The starting design is a nanobody modelled against a YjgF-like protein. All structures and binding outcomes here are predictions drawn from a computed interface, not measurements.

Target sequence: MVQSNTIISTTEAPSAIGPYSQAIKTGHGLIFISGCIPLDPITMKVVGSNGDVAAQTAQCLANLKSVLAASGATVESVVKTTVFIKDMESFGTINEVYAKTFTDHKPARSCVEVSRLPKDVLVEIEAIATVV

Starting nanobody: QVQLQESGGGLVQAGGSLRLSCAVSGSISSIAGVGWYRQAPGKQREFVASIIREGAAKYRDSVKGRFTISRDNAKNTVYLQMNSLKPEDTAVYYCNAILDGGFSPSDDDGYWGQGTQVTVSS

Residues are numbered sequentially along each chain, not by an antibody scheme. The binder's Ala32 in CDR1 and Ile52 in CDR2 rest against target Ile17, framework Phe47 covers target Ile42 and Thr43, and Lys58 reaches target Thr11 and Pro41. CDR3 spans target Met44 to Val46, Ser49, Arg116, Lys119 and Asp120, holding Lys119 through backbone hydrogen bonds and a salt bridge.

## Trial 1

The predicted binding outlook for Arg53→Leu/Phe103→Tyr/Ser104→Thr is strongly negative against the reference, meaning the best design so far. Originally, Ser104 lies against target Asp120, while Arg53 and Phe103 only graze the target. The variant cannot be placed reliably, and no single change can be blamed.

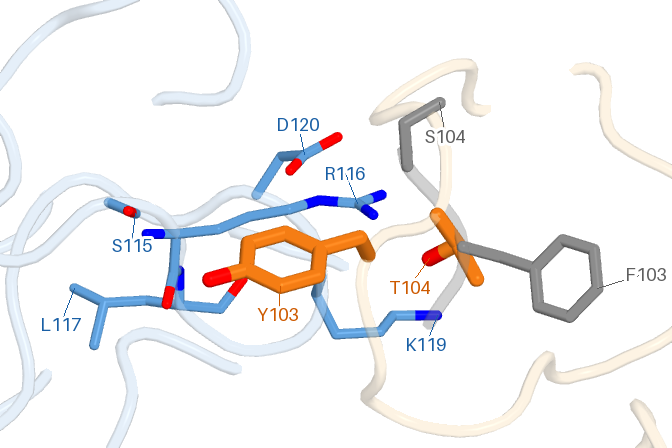
Ser104→Thr and Phe103→Tyr are overlaid on the earlier pose, with old side chains gray, new ones orange, and target residues including Arg116, Lys119 and Asp120 blue. These views use one predicted model apiece and draw its polar contacts as dashes; the text goes by what most predictions agree on, which may be fewer bonds.

## Trial 2

With Lys58→Gln/Leu99→Ala, predicted binding goes down sharply. In the reference, Lys58 touches target Thr11 and hydrogen-bonds to the backbone of target Pro41, while the Leu99 backbone bonds to target Lys119. Shorter side chains may lose reach or loop support, but there is no dependable pose to confirm either.

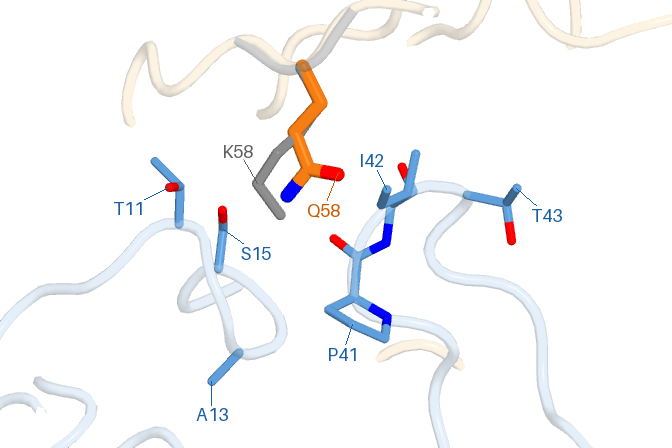
Lys58→Gln is overlaid on the earlier pose near target Thr11, Pro41 and Ile42.

## Trial 3

The Gly102→Leu/Ser104→Gly/Asp108→Glu substitutions greatly reduce predicted affinity. The original residues engage target Arg116, Asp120 and Lys119, respectively, and the variant finds no clear position. Removing one glycine and adding another may alter the shape CDR3 prefers, although the longer acid could also contribute.

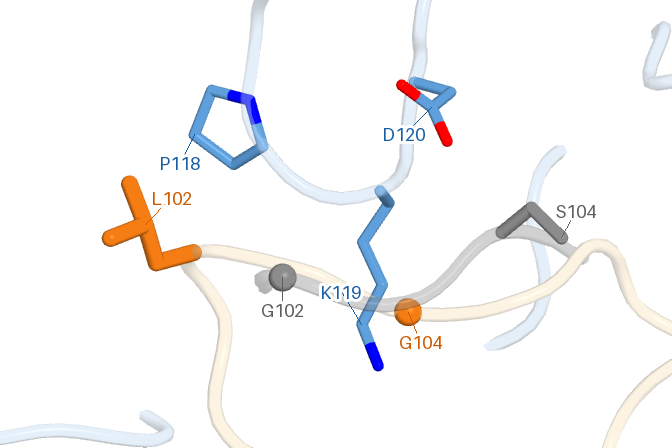
Ser104→Gly and Gly102→Leu are shown with target Pro118, Lys119 and Asp120.

## Trial 4

Once Asp108→Ile is made, the modelled interaction is severely undermined. Asp108 forms a salt bridge with target Lys119 that uncharged isoleucine cannot replace, and the binder's placement becomes uncertain. This lone change suggests that the starting pose depends on that charge pair.

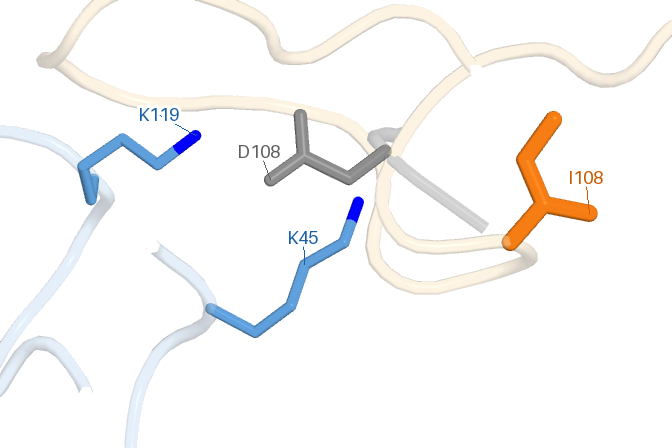
Asp108→Ile is superimposed on the earlier pose beside target Lys45 and Lys119.

## Trial 5

Gly101→Ala, compared with the reference, produces tighter predicted binding. Alanine keeps the backbone hydrogen bond to target Lys119 and adds packing against target Pro118. Elsewhere, binder Glu54 gains contacts with target Ile17 and Gly18, and binder Lys58 bonds to the backbone of target Thr11. The added methyl group may both fill space and steady the loop. This variant becomes the reference.

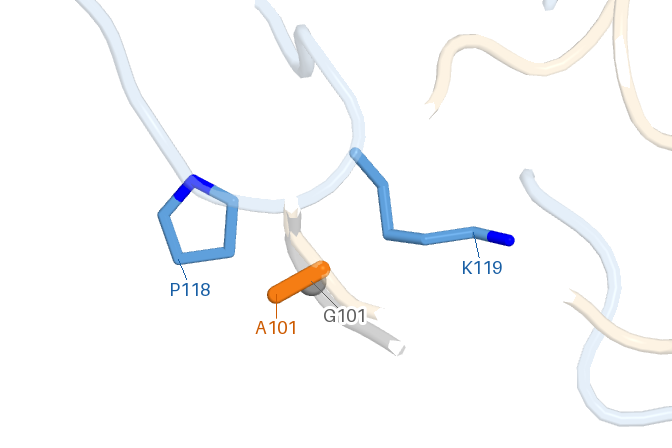
Gly101→Ala is shown with target Pro118 and Lys119.

## Trial 6

Introducing Ile52→Arg/Lys58→Phe greatly decreases predicted affinity. Arg52 retains packing against target Ser15 and Met44 and bonds to the target backbone at Pro41 and Ile42. Phe58 still touches target Thr11 and Ile42 but lacks lysine's bonds to the target backbone at Thr11, Ala13 and Pro41. The pose shifts, and binder Glu54 loses target Ile17 and Gly18. The new contacts apparently fail to repay these losses.

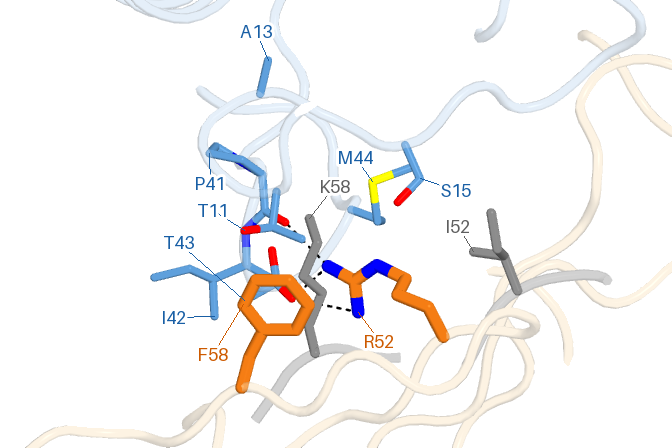
Lys58→Phe and Ile52→Arg appear with target Thr11, Ser15, Pro41, Ile42 and Met44.

## Trial 7

For Ala101→Leu/Gly102→Ala/Ser104→His, the computed binding outlook is strongly negative. In the reference, these positions contact target Arg116 and Pro118 to Asp120. Enlarging all three may crowd or reshape CDR3, but the model gives no trustworthy arrangement to inspect.

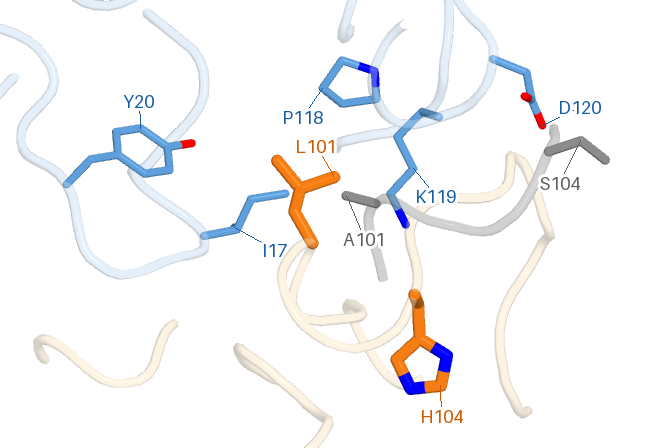
Ala101→Leu and Ser104→His appear with target Ile17, Tyr20 and Pro118 to Asp120.

## Trial 8

With Ala32→Val/Gly33→Leu/Ile52→Arg, predicted binding goes up. Gly33 has no steady contact, whereas Leu33 lies against target Thr43 and Met44. Val32 touches the target only lightly. In a shifted pose, Arg52 hydrogen-bonds to target Ser15 and to the target backbone at Thr11, Ala13 and Pro41, a role suited to its broad, donor-rich guanidinium group. Binder Tyr37 and Ala56 gain packing on target Lys45 and Thr11, respectively.

Arginine also appears in trial 6, so its value seems to depend on its neighbours, and no change earns sole credit. All three pass into the new reference.

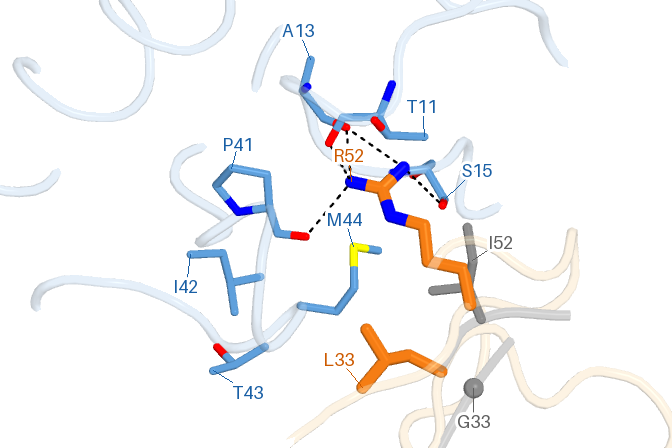
Ile52→Arg and Gly33→Leu are shown near target Thr11, Ala13, Pro41, Thr43 and Met44, with the old binder laid onto the new pose.

## Trial 9

The Asp100→Gly substitution is roughly neutral for predicted affinity. Packing against target Ile17 fades to a light touch, binder Arg52 and Glu54 lose their hydrogen bonds to target Ser15, and binder Ala56 leaves target Thr11. These contacts appear dispensable, or their loss is offset. The reference is unchanged.

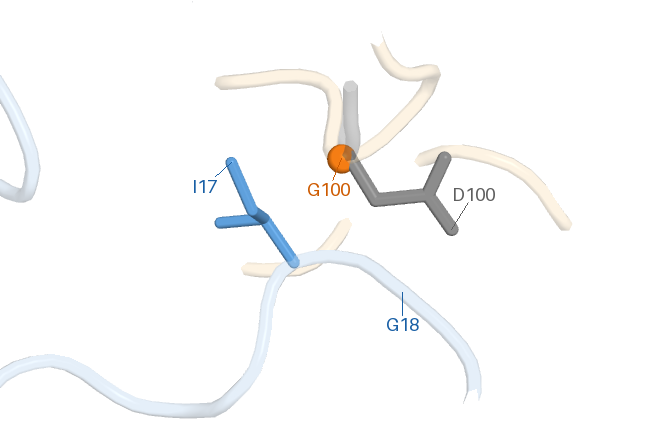
Asp100→Gly is shown beside target Ile17 and Gly18.

## Trial 10

Once Lys58→Phe/Asp100→Gly is made, the modelled interaction is strengthened. Position 58 gives up a salt bridge with target Glu12 and lays an aromatic ring against target Thr11 and Ile42. Binder Val32 and Arg52 gain packing on target Ile17 and Pro14, respectively, while Gly100 only skims the surface.

Because Asp100→Gly alone is neutral, the gain points to phenylalanine, at least alongside Gly100. Unlike in trial 6, Arg52 already supplies the backbone bonds once made by Lys58, which plausibly frees position 58 for packing. Both changes are carried forward.

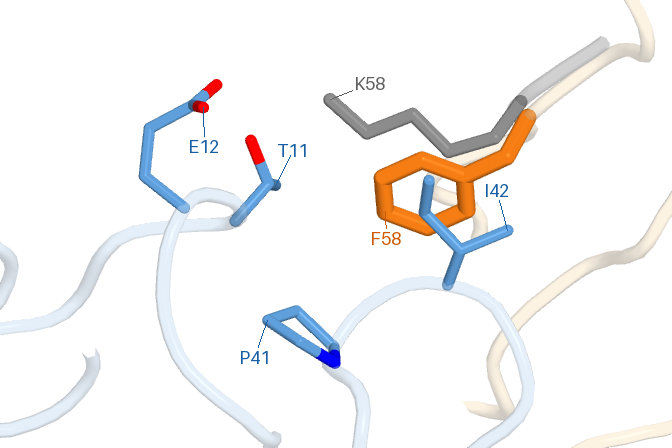
Lys58→Phe is shown with target Thr11, Glu12, Pro41 and Ile42.

## Trial 11

Arg52→Ile/Ser106→Tyr/Asp107→Tyr produces much looser predicted binding than the reference. Isoleucine cannot make arginine's hydrogen bonds and scarcely reaches target Thr11 and Ser15. Tyr106 replaces a hydrogen bond to target Arg116 with packing, and Tyr107 exchanges a backbone bond with target Lys119 for one to target Asp120. Losing arginine is a likely cause, but the tyrosines may share responsibility.

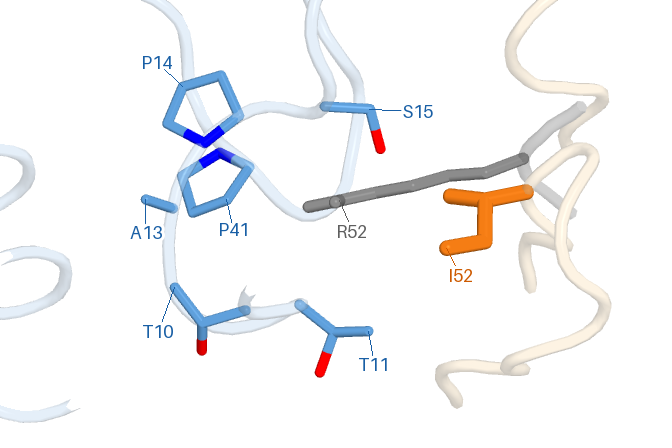
Arg52→Ile is shown with target Thr11, Ala13, Pro14, Ser15 and Pro41.

## Trial 12

Introducing Leu33→Tyr/Asp109→Gln sharply decreases predicted affinity. The binder adopts a different pose, with Tyr33 meeting target Val47, Gly48, Asp52 and Ala55 instead of Thr43 and Met44. Gln109 keeps neither the salt bridge nor the backbone bond to target Lys45. The bulkier ring, the missing charge or both could drive the rearrangement.

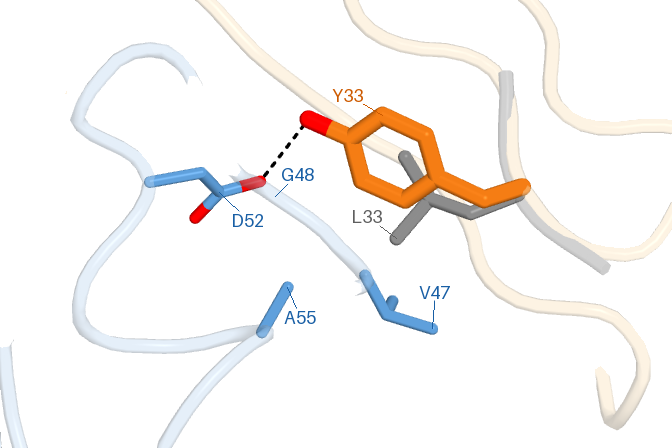
Leu33→Tyr is shown near target Val47, Gly48, Asp52 and Ala55, with the old binder laid onto the new pose.

## Trial 13

The predicted binding outlook for Ile98→Trp is strongly negative. Ile98 nestles against target Met44 and Lys45, whereas the tryptophan variant has no convincing placement. The large, rigid indole probably does not fit the space that isoleucine occupies.

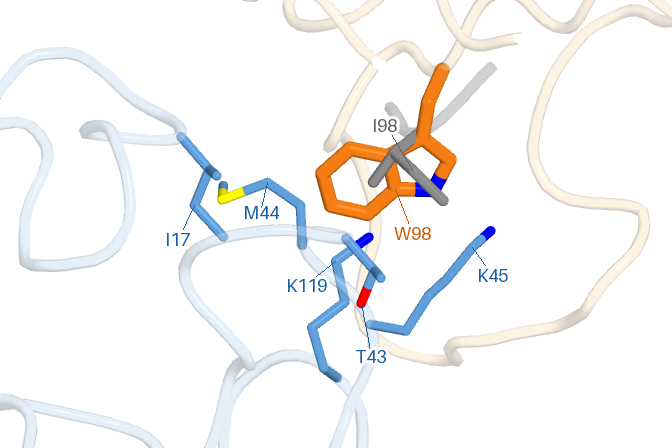
Ile98→Trp is shown with target Ile17, Thr43, Met44, Lys45 and Lys119.

## Trial 14

With Arg52→Leu/Gly100→Arg, predicted binding drops steeply, and no reliable pose emerges. Leucine cannot reproduce the bonds from Arg52 to the target backbone, consistent with trial 11. Arg100 could also bring unwelcome bulk and positive charge near target Lys119, so the cause remains unresolved.

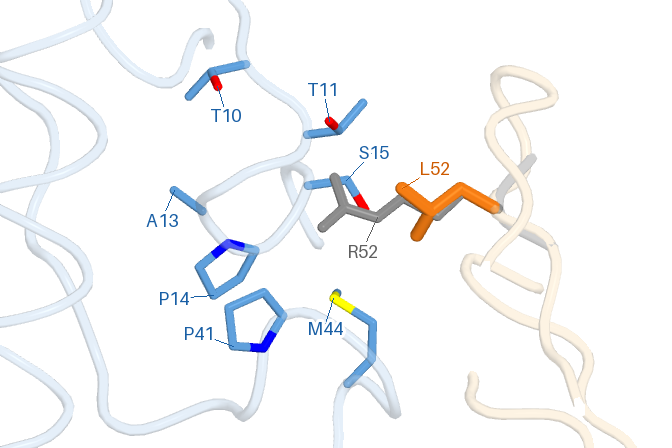
Arg52→Leu is overlaid on the earlier pose near target Thr11, Ala13, Ser15 and Pro41.

## Trial 15

The Ala101→Phe/Asp108→Asn substitutions are about neutral for predicted affinity, and the reference stays. Ala101 by now packs against target Ile17 and bonds to its backbone, and Phe101 loses both contacts. Asn108 picks up target Val46 and Lys119 as binder Asp107 releases them, and binder Phe103 gains target Arg116, so gains and losses may cancel. Asp108 has no salt bridge in this reference, which may explain why removing its charge is tolerated here but not in trial 4.

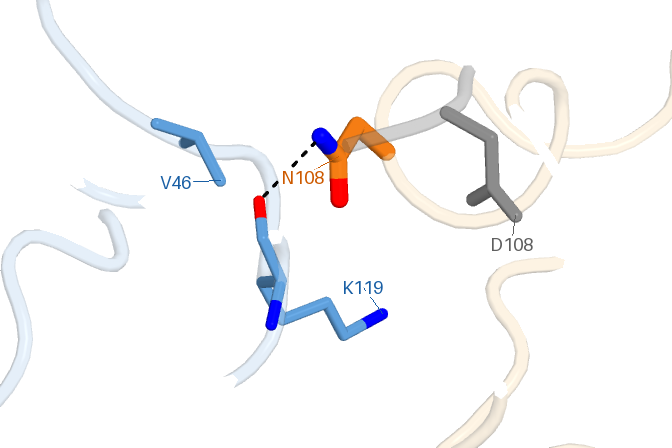
Asp108→Asn is shown with target Val46 and Lys119.

## Trial 16

Once Val32→Leu/Phe58→Leu/Ser106→Arg is made, the modelled interaction is greatly weakened. Leu32 still meets target Ile17, but Leu58 loses target Thr11. Arg106 replaces a hydrogen bond to target Arg116 with a nearby like charge, and binder Leu33, Tyr37 and Arg52 each lose some packing. Repulsion and a poorer fit may both contribute.

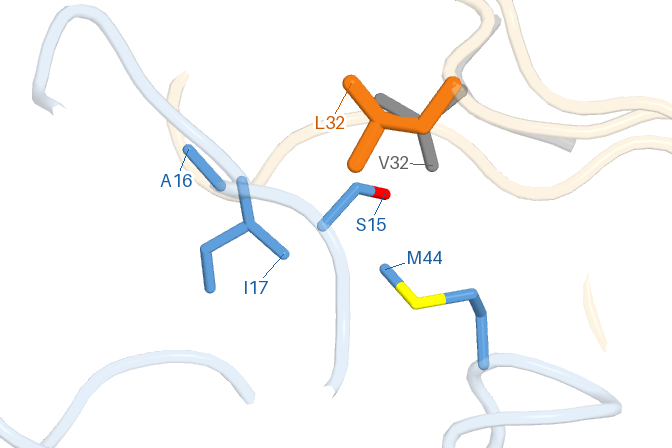
Val32→Leu is shown with target Ser15, Ala16, Ile17 and Met44.

## Trial 17

Val32→Ala/Leu33→Gly/Arg52→Ile produces far looser predicted binding than the reference. This reversal of trial 8 removes the side chains that cover target Ile17, Thr43 and Met44, along with the arginine that holds the target backbone. No well-defined pose remains, perhaps partly because Lys58 is no longer there to supply those hydrogen bonds.

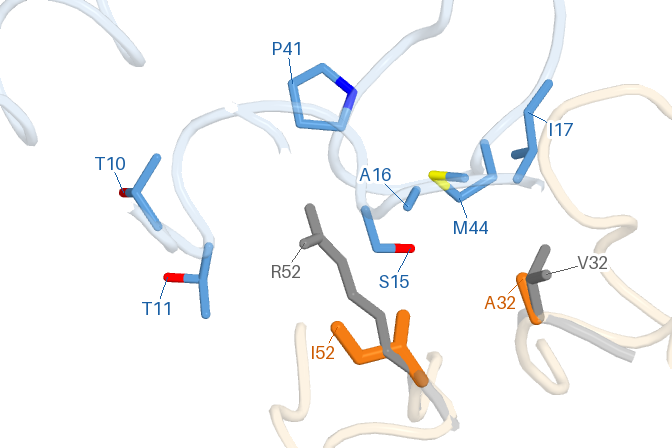
Arg52→Ile and Val32→Ala are superimposed on the earlier pose near target Thr11, Ser15, Ile17, Pro41 and Met44.

## Trial 18

Introducing Ile98→Arg decreases predicted affinity, though less drastically than tryptophan does. Arginine still packs against target Met44 and Lys45, but that lysine loses its packing with binder Tyr37 and its hydrogen bonds with binder Asn96 and Asp109. A flexible chain seems to fit, while its positive charge probably unsettles the contacts around the lysine.

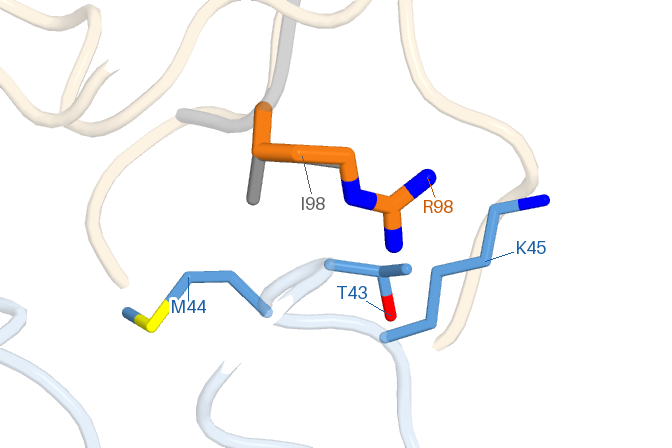
Ile98→Arg is shown with target Thr43, Met44 and Lys45.

## Final design

The best design comes from trial 10 and is predicted to bind far better than the start, through a confidently modelled interface. It carries Ala32→Val/Gly33→Leu/Ile52→Arg/Lys58→Phe/Asp100→Gly/Gly101→Ala.

Final nanobody: QVQLQESGGGLVQAGGSLRLSCAVSGSISSIVLVGWYRQAPGKQREFVASIRREGAAFYRDSVKGRFTISRDNAKNTVYLQMNSLKPEDTAVYYCNAILGAGFSPSDDDGYWGQGTQVTVSS

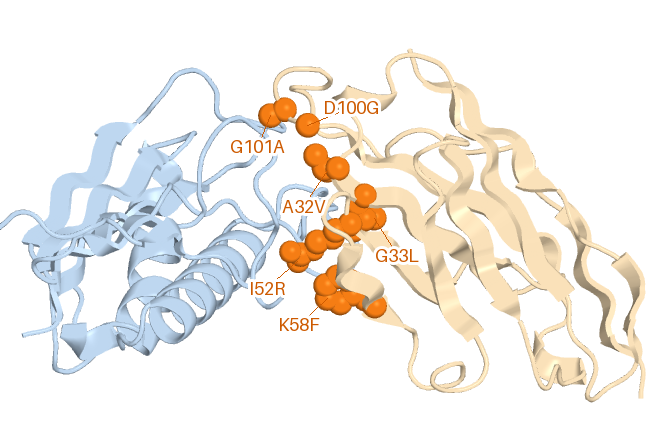
The whole final complex is shown with the target pale blue, the binder pale orange and the side chains that differ from the start as orange spheres.

## What the predictions favor

On this target's loops, the predictions favor hydrogen bonds to exposed backbone, surrounded by well-fitted nonpolar side chains. Binder position 52 suits arginine, which bonds to target Thr11, Ala13 and Pro41. Around it, aliphatic Val32 and Leu33 cover target Ile17, Thr43 and Met44, while aromatic Phe47 and Phe58 meet target Ile42. These residues appear to work as a set, since Arg52 and Phe58 fare poorly in a design lacking the CDR1 changes and Gly100.

In CDR3, the models favor a moderately sized hydrophobic residue at 98 and alanine over glycine at 101, while position 100 needs no side chain. Target Lys45 is served by binder Tyr37, polar Asn96 and acidic Asp109, target Arg116 by small, polar Ser106, and target Lys119 by the CDR3 backbone.

The predictions argue most directly against a bulky ring or positive charge at 98, and against a hydrophobic replacement for Asp108 while it forms a salt bridge. Evidence from combined changes also discourages replacing Arg52 with an aliphatic residue, placing a positive charge beside target Arg116, and enlarging several residues at the CDR3 tip at once.